Fitting a helical minibinder to an acidic face of acyl carrier protein

A surface that sets a small hydrophobic patch among many carboxylates poses a double problem: a partner has to cover the nonpolar side chains without stranding the nearby charges away from water. The site considered here, on acyl carrier protein from Bacillota, was a surface of this kind.

The target sequence was: MQEFFEIVRKILAEQLSRDESEITMESTFEELEADSIDIVEMIMALEDIYNLEFPEDDLEDYSNLGDLVKALYEYLQQVQK

The starting minibinder, 66 residues long, was: SPEESRRIFDRVRKTLRDIFNEILRELDELERRGVSKEITKEMRKEAFKILANILRAVNKTLRALN

Predicted starting complex, target first:
């Protein structure tokens, strides 16, 4: 979990041109000024890293980063051995 | 070229961002007019799925051409 969040933090910091320190599990997408396109691009970057596709159904209802990260991590654990 | 593929992707991304934001504004207006939030929530989910799939398809196509 911690290592997964570190990867997500680096991706978002680069995409949004922010310091990694500005991004926490409690950050909201509103605070980060991230829109749906930014979220999709982050997910596509993660898909390239893990060589898989994440389901879209879990992705659009989250208001903060931590809940989204937890959902993505749970999916990774299901498809990995 | 990788440079041209990136420029094409950036243009598609910008266009989709504008379209998606327009759709969200229209759905917000429907809620104000009394459409239930359960209906507009489902519409937002479907719009997001379409957005994600278009971006994935464009990206895969551009990578294959490089």
């Amino acid at each position: 979990m911690q290592e997964f969040f570190e990867i997500v933090r680096k991706i978002l910091a680069e995409q949004l041109s922010r310091d990694e320190s500005e991004i926490t599990m409690e950050s909201t997408f509103e605070e980060l000024e991230a829109d749906s396109i930014d979220i999709v691009e982050m997910i596509m970057a993660l898909e390239d890293i893990y060589n898989l596709e994440f389901p879209e159904d879990d992705l659009e209802d989250y208001s903060n980063l931590g809940d989204l990260v937890k959902a993505l991590y749970e999916y990774l654990q299901q498809v990995q051995k | 070229s990788p440079e041209e593929s990136r420029r094409i992707f950036d243009r598609v991304r910008k266009t989709l961002r504008d379209i998606f934001n327009e759709i969200l504004r229209e759905l917000d207006e429907l809620e104000r007019r009394g459409v239930s939030k359960e209906i507009t929530k489902e519409m937002r989910k479907e719009a997001f799925k379409i957005l994600a799939n278009i971006l994935r398809a464009v990206n895969k196509t551009l990578r294959a051409l490089n």

All structures and binding changes described here were predicted by a computer model, and none was measured.

In the starting design, binder helix 1 laid Phe9, Arg13, Arg17 and Phe20 against the target between Asp35 and Met44. Binder helix 2 gathered Phe48, Leu51, Ala52 and Leu55 around target Val40, while its Arg56, Lys60 and Arg63 paired with carboxylates farther along. Each step mutated the best design so far, called the incumbent, and was compared with it. Mutations were carried forward only when a variant replaced the incumbent.

Step 1 combined L51I and A52F, and the pair was predicted to be helpful. Binder Ala52 had touched only target Val40, whereas Phe52 also reached Ile43, Met44, Glu56 and Leu59. Binder Leu51 had rested on target Ser36, Ile37 and Val40, but Ile51 merely grazed Ile37. Nearby, binder Asn53 gained a hydrogen bond to target Glu56. The ring's wider coverage probably outweighed the lost packing, although neither mutation was tested alone. This variant became the incumbent.

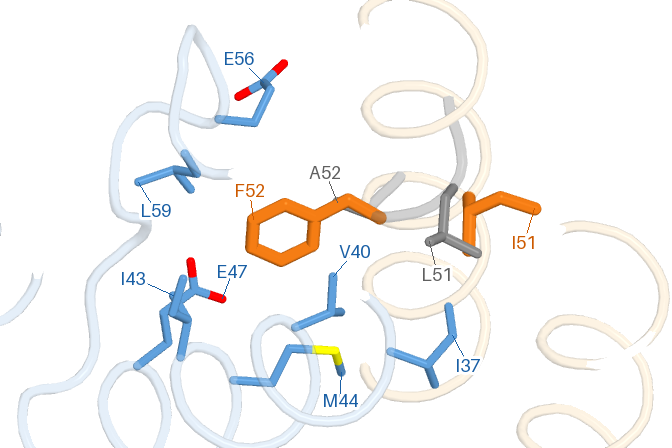
Binder mutations A52F and L51I near target Ile37, Val40, Ile43, Met44 and Leu59, with old side chains gray, new ones orange and target residues blue. Here and below, any dashes link polar atoms that lie close in one sampled model; some don't hold up in repeat predictions, and the text doesn't count them.

Step 2, R17K with L55V, was inferior by the score. Binder Arg17 had formed salt bridges with target Asp35 and Asp38 while leaning on Ile37, and binder Leu55 had covered target Met44. The variant could not be placed reliably, so its contacts were unknown. Both mutations kept the general chemistry, which suggested that reach or shape mattered too.

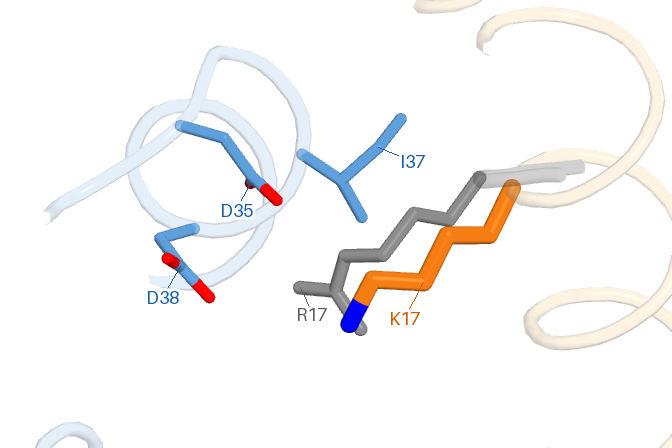
Binder mutation R17K beside target Asp35, Ile37 and Asp38.

In step 3, K49R and F52M were together predicted to be harmful. Binder Arg49 still lay against target Glu56 but lacked the lysine's salt bridge to Asp57. Binder Met52 kept most of the ring's partners but lost target Met44. Either the missing ion pair or the narrower, more flexible cover over the patch could have been responsible.

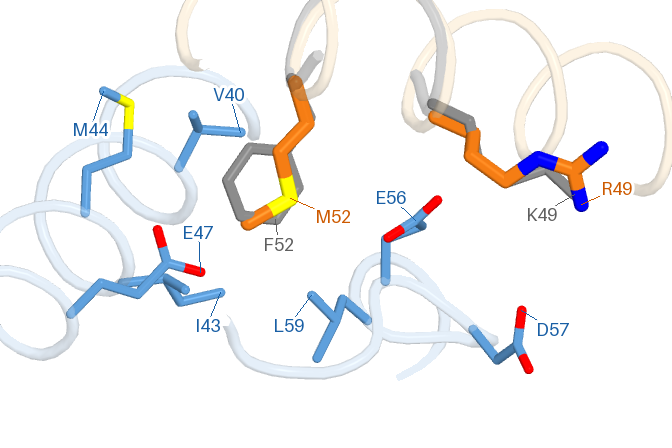
Binder mutations F52M and K49R with target Val40, Ile43, Met44, Glu56, Asp57 and Leu59.

Step 4 introduced R17I and N59I, giving a variant far inferior by the score. No dependable pose emerged. An isoleucine could not have reproduced the salt bridges from binder Arg17 to target Asp35 and Asp38, a plausible cost. Binder Asn59 had sat against target Met44, however, and its replacement may have contributed.

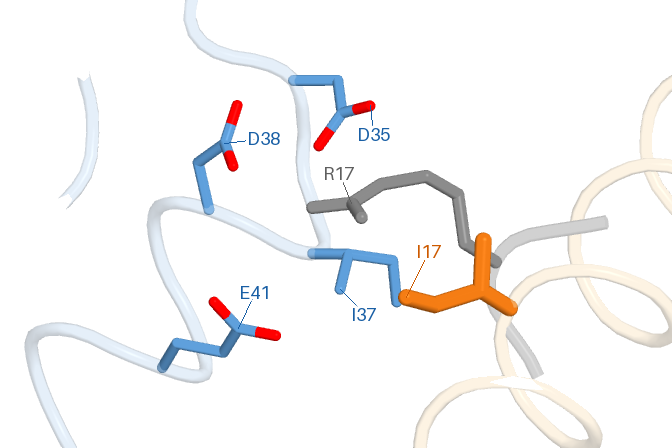
Binder mutation R17I among target Asp35, Ile37, Asp38 and Glu41.

F52V and R56Y, in step 5, were predicted to be very harmful. Binder Phe52 had spanned the hydrophobic patch, and binder Arg56 had paired with target Glu47 and Glu56 while donating a hydrogen bond to the backbone of target Phe54. The new arrangement was uncertain, but valine lacked the ring's reach and tyrosine lacked the charge, so packing and ion pairing may both have suffered.

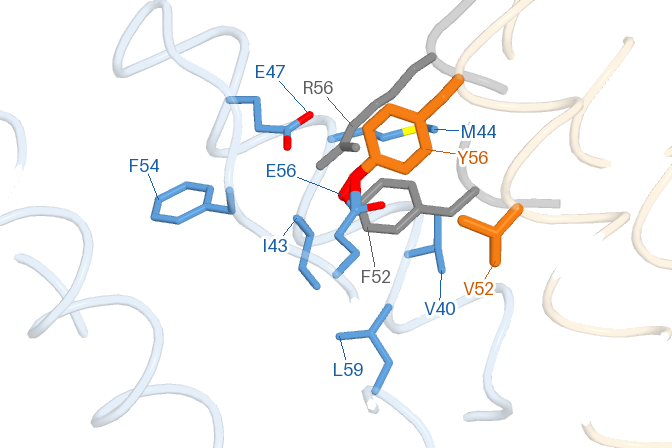
Binder mutations R56Y and F52V with target Val40, Ile43, Met44, Glu47, Phe54 and Glu56.

Step 6 made K41W alone, which was predicted to be harmless but no improvement. Binder Lys41 had only brushed target Asp61, and Trp41 did the same. A large aromatic group apparently had little to offer at this edge, and the incumbent stayed.

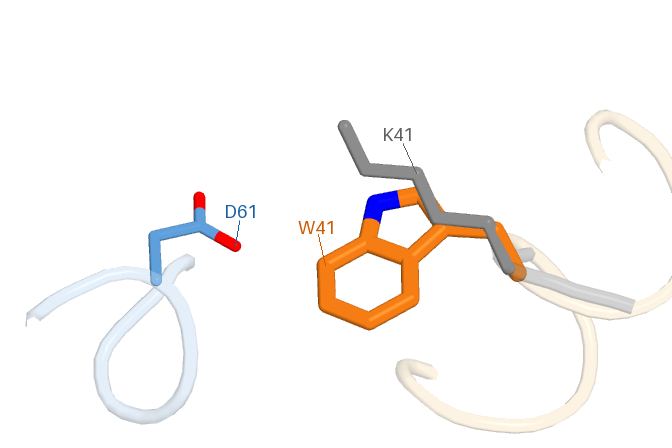
Binder mutation K41W near target Asp61.

Step 7 paired F20W with F48G and was inferior by the score. Binder Trp20 kept the phenylalanine's contact with target Ser36, added a hydrogen bond to it and reached Ile37. Binder Gly48, however, made no lasting contact where Phe48 had covered target Ser36, Val40, Leu59 and Glu60. That loss, perhaps compounded by glycine's tendency to loosen a helix, probably exceeded any benefit from tryptophan.

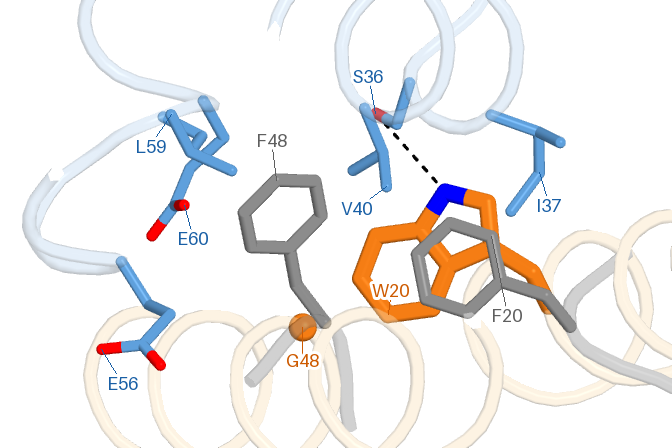
Binder mutations F48G and F20W with target Ser36, Ile37, Val40, Leu59 and Glu60.

The mutations of step 8, R17F and N53S, were predicted to be harmful. Without a trustworthy pose, only the old contacts offered clues. Phenylalanine removed the charge that binder Arg17 had presented to target Asp35 and Asp38, and serine may have been too short to keep the hydrogen bond from binder Asn53 to target Glu56.

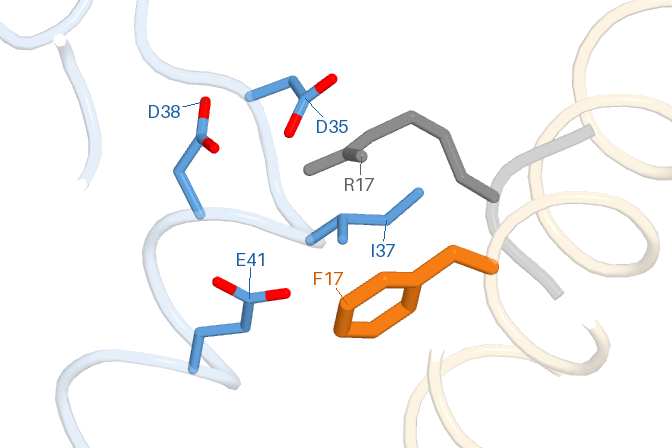
Binder mutation R17F beside target Asp35, Ile37, Asp38 and Glu41.

Step 9 brought R56K and R63K, and by the score the result was inferior. Binder Lys63 preserved the salt bridge to target Asp48. Binder Lys56 still paired with target Glu47 and now touched Met44, but it gave up the arginine's contacts with Glu53, Glu56 and the Phe54 backbone. Binder Phe52 also lost target Met44, and binder Asn53 lost its hydrogen bond. The likelier cause lay at position 56, where arginine's broad guanidinium group could serve several acceptors at once.

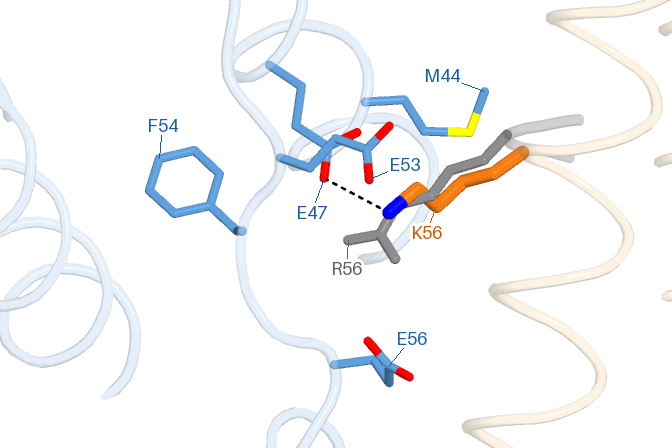
Binder mutation R56K with target Met44, Glu47, Glu53, Phe54 and Glu56.

In step 10, K45R with L55V was predicted to be harmful. Binder Arg45 retained the salt bridges to target Asp58 and Asp61 but no longer rested on Glu60. Binder Val55 touched target Val40 and Met44, yet binder Phe9 and Asn59 both came away from that methionine, and binder Arg13 left target Ile37. The shorter, branched valine may have altered how the helices sat, although its effect was not isolated.

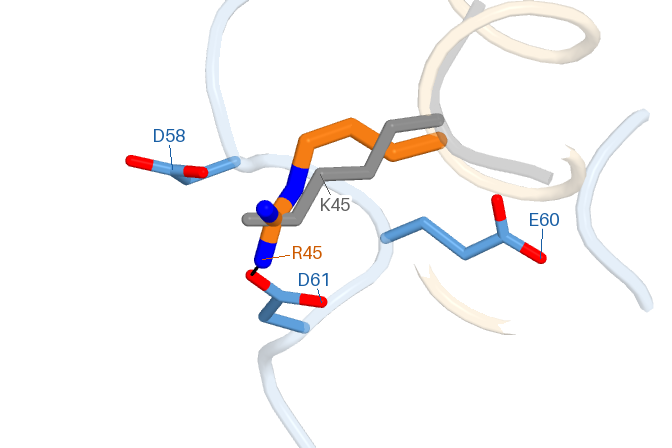
Binder mutation K45R near target Asp58, Glu60 and Asp61.

Step 11 joined R13H to R56Y and was far inferior by the score. Binder Arg13 had lain across target Ile37 and paired with Glu41, a role for which the shorter, mostly neutral histidine seemed poorly suited. Tyrosine again removed the charge that binder Arg56 had offered to target Glu47 and Glu56. The variant's position on the target was unresolved, so these explanations remained inferences.

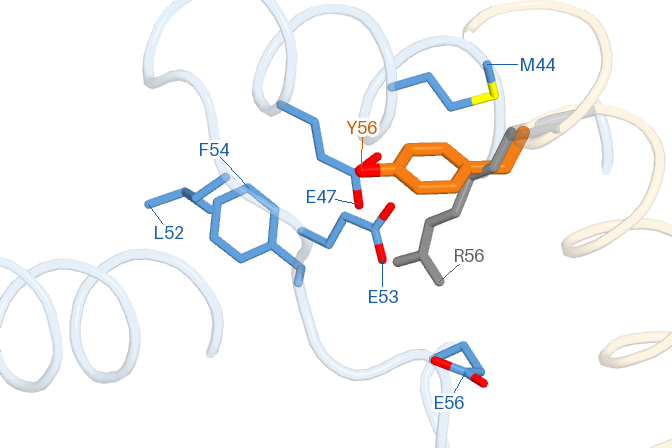
Binder mutation R56Y, with the variant laid onto the earlier design's pose, near target Met44, Glu47, Glu53, Phe54 and Glu56.

Step 12 made R13K alone, and it was superior by the score. Like the arginine, binder Lys13 lay against target Ile37 and Glu41 and formed a salt bridge with the latter. The visible difference was that binder Phe9 now touched target Glu41 too. The slimmer lysine may have let its neighbor settle closer, but such similar contacts did not fully explain the gain. The variant became the incumbent.

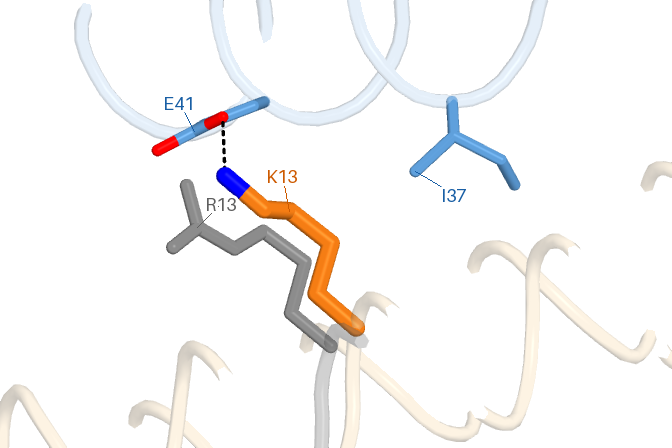
Binder mutation R13K beside target Ile37 and Glu41.

K13R and T40V followed in step 13 and were predicted to be harmful. The restored binder Arg13 kept the salt bridge to target Glu41, but binder Phe9 lost its contact with that glutamate. Neither threonine nor valine at binder position 40 engaged the target steadily. The result agreed with the preference for lysine in step 12, though an indirect effect of T40V could not be excluded.

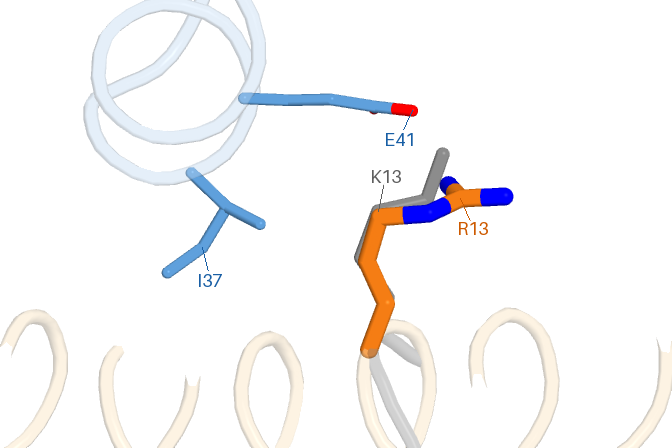
Binder mutation K13R beside target Ile37 and Glu41.

Step 14, R44E, left the design about level by the score. Binder Arg44 had held no stable contact, and Glu44 brought a negative charge close to target Glu60. Binder Lys45 lost its contact with that glutamate, while binder Lys41 gained a salt bridge to target Asp61. These shifts may have cancelled, or water may have screened the repulsion. The mutation was not kept.

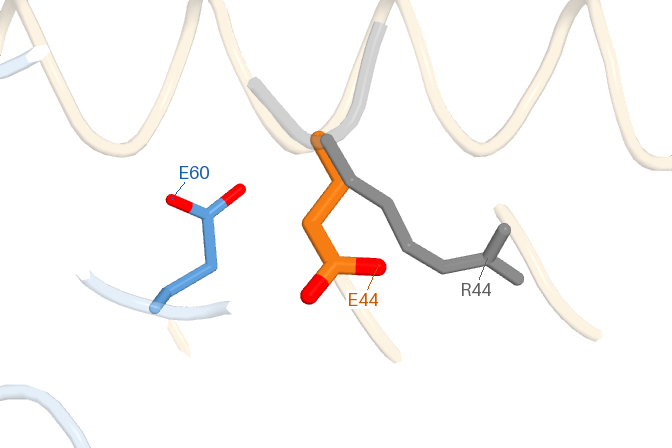
Binder mutation R44E near target Glu60.

Step 15 combined K14D and F48L, which were predicted to be helpful. Binder Leu48 covered target Ser36, Val40, Leu59 and Glu60 just as phenylalanine had, and binder position 14 had no steady partner before or after. Elsewhere, binder Arg6 and Lys41 gained salt bridges to target Glu41 and Asp61, respectively, and binder Phe20 moved from target Ser36 to Ile37, while binder Lys45 and Leu55 lost some packing. Leucine may have allowed a better seating while still filling the space that glycine had left empty, but the credit could not be divided. Both mutations entered the incumbent.

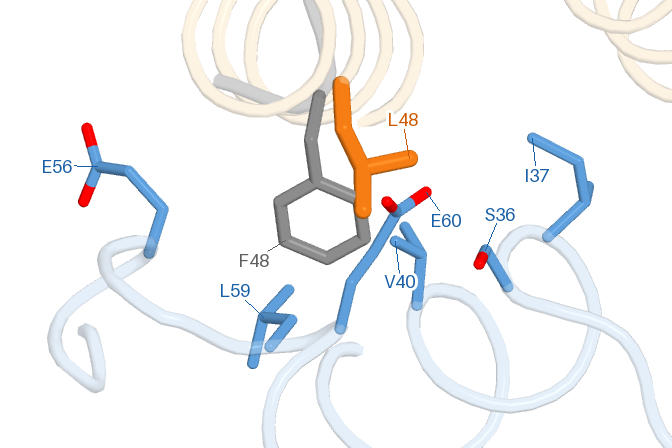
Binder mutation F48L with target Ser36, Val40, Leu59 and Glu60.

In step 16, the variant with F9Y and R17N was inferior by the score. Binder Tyr9 stayed on target Met44 and formed a hydrogen bond to Glu41, which lost its salt bridge from binder Arg6. Binder Asn17 remained against target Ile37 but offered only a hydrogen bond to Asp35 in place of the ion pairs with Asp35 and Asp38. Neutral donors were probably poor substitutes for charged partners along this acidic stretch.

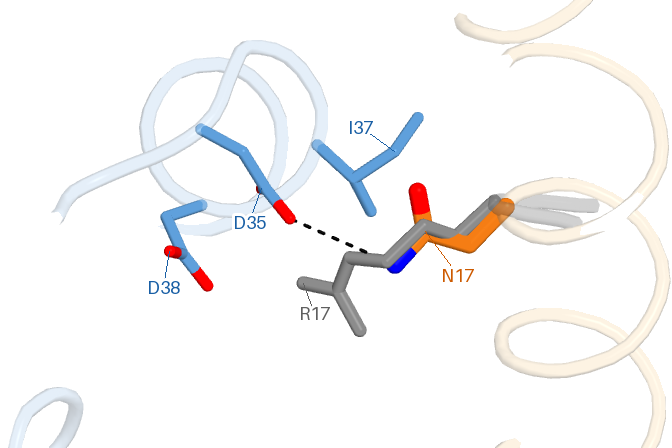
Binder mutation R17N beside target Asp35, Ile37 and Asp38.

Step 17 tested R63K by itself, and it was predicted to be harmless, with no clear gain. Binder Lys63 kept the salt bridge to target Asp48, although binder Asn59 lost its hydrogen bond to the same aspartate. The incumbent was retained. This tolerance, though seen in a later design, pointed further toward R56K as the costly mutation in step 9.

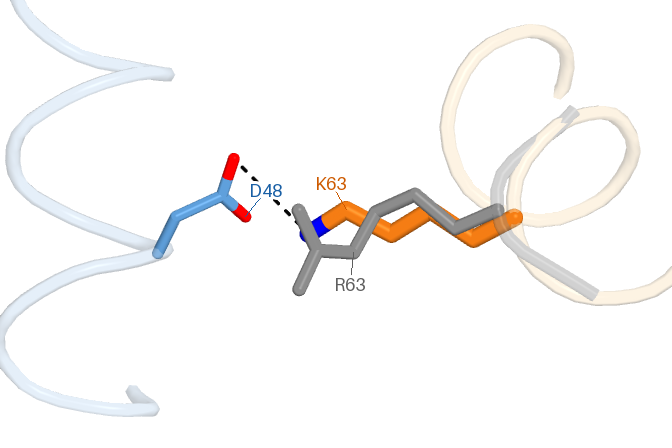
Binder mutation R63K near target Asp48.

With R44K, step 18 was essentially unchanged by the score. Binder Arg44 had only skimmed target Glu60, and Lys44 made no persistent contact. Together with step 14, this suggested that the position contributed little whichever charge it carried, and arginine stayed.

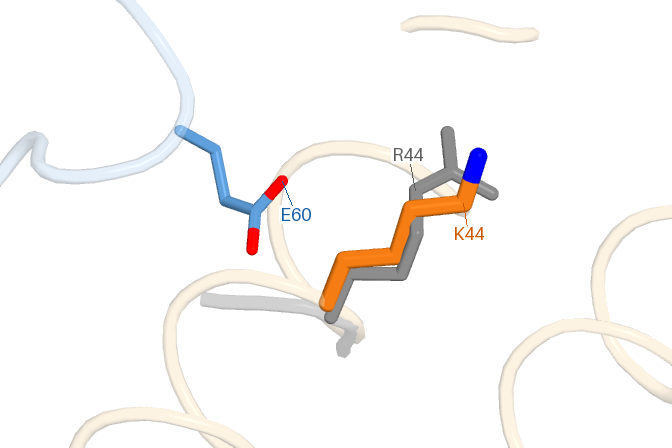
Binder mutation R44K near target Glu60.

The best design overall was the incumbent from step 15, carrying R13K, K14D, F48L, L51I and A52F. It was far superior to the start by the score, and its interface was predicted with confidence, although binder Asp10 sat close to the like charge of target Glu41.

Its sequence was: SPEESRRIFDRVKDTLRDIFNEILRELDELERRGVSKEITKEMRKEALKIIFNILRAVNKTLRALN

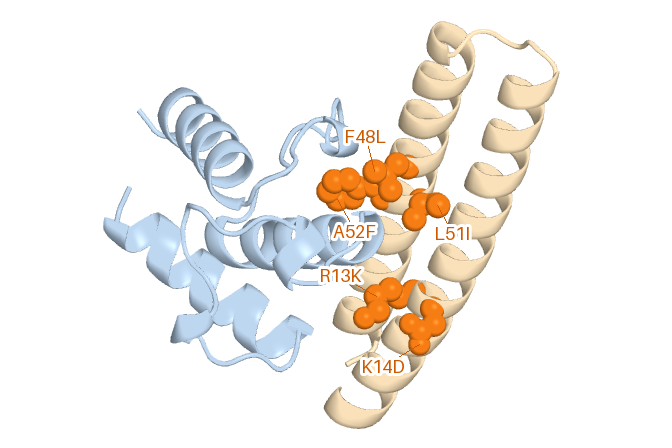
The whole final complex, with the target pale blue, the binder pale orange and the side chains that differ from the start as orange spheres.

For this target, the predictions favored a well-filled hydrophobic center bordered by positive side chains. At the center, they favored an aromatic ring at binder position 52, spread over target Val40, Ile43, Met44 and Leu59, and a medium-sized aliphatic residue such as leucine at position 48. Binder Phe9, Leu55 and Asn59 completed the cover of target Met44, and binder Phe20 lay on target Ile37.

Around that center, the favored binder had arginine where one side chain met several acceptors: position 17 facing target Asp35 and Asp38, and position 56 facing target Glu47, Glu53, Glu56 and the Phe54 backbone. Lysine was preferred at binder position 13, opposite target Glu41, and was retained at 45 and 49, while either basic residue served at 63. Binder positions 41 and 44 tolerated the replacements tried.

The predictions disfavored variants that removed positive charge from binder positions 13, 17 or 56, shrank Phe52 or Leu55, or stripped position 48 of its side chain. Those mutations all came in pairs, so the cost of each remained an inference. Arginine and lysine were not freely interchangeable either, since the predicted effect of exchanging them depended on the position.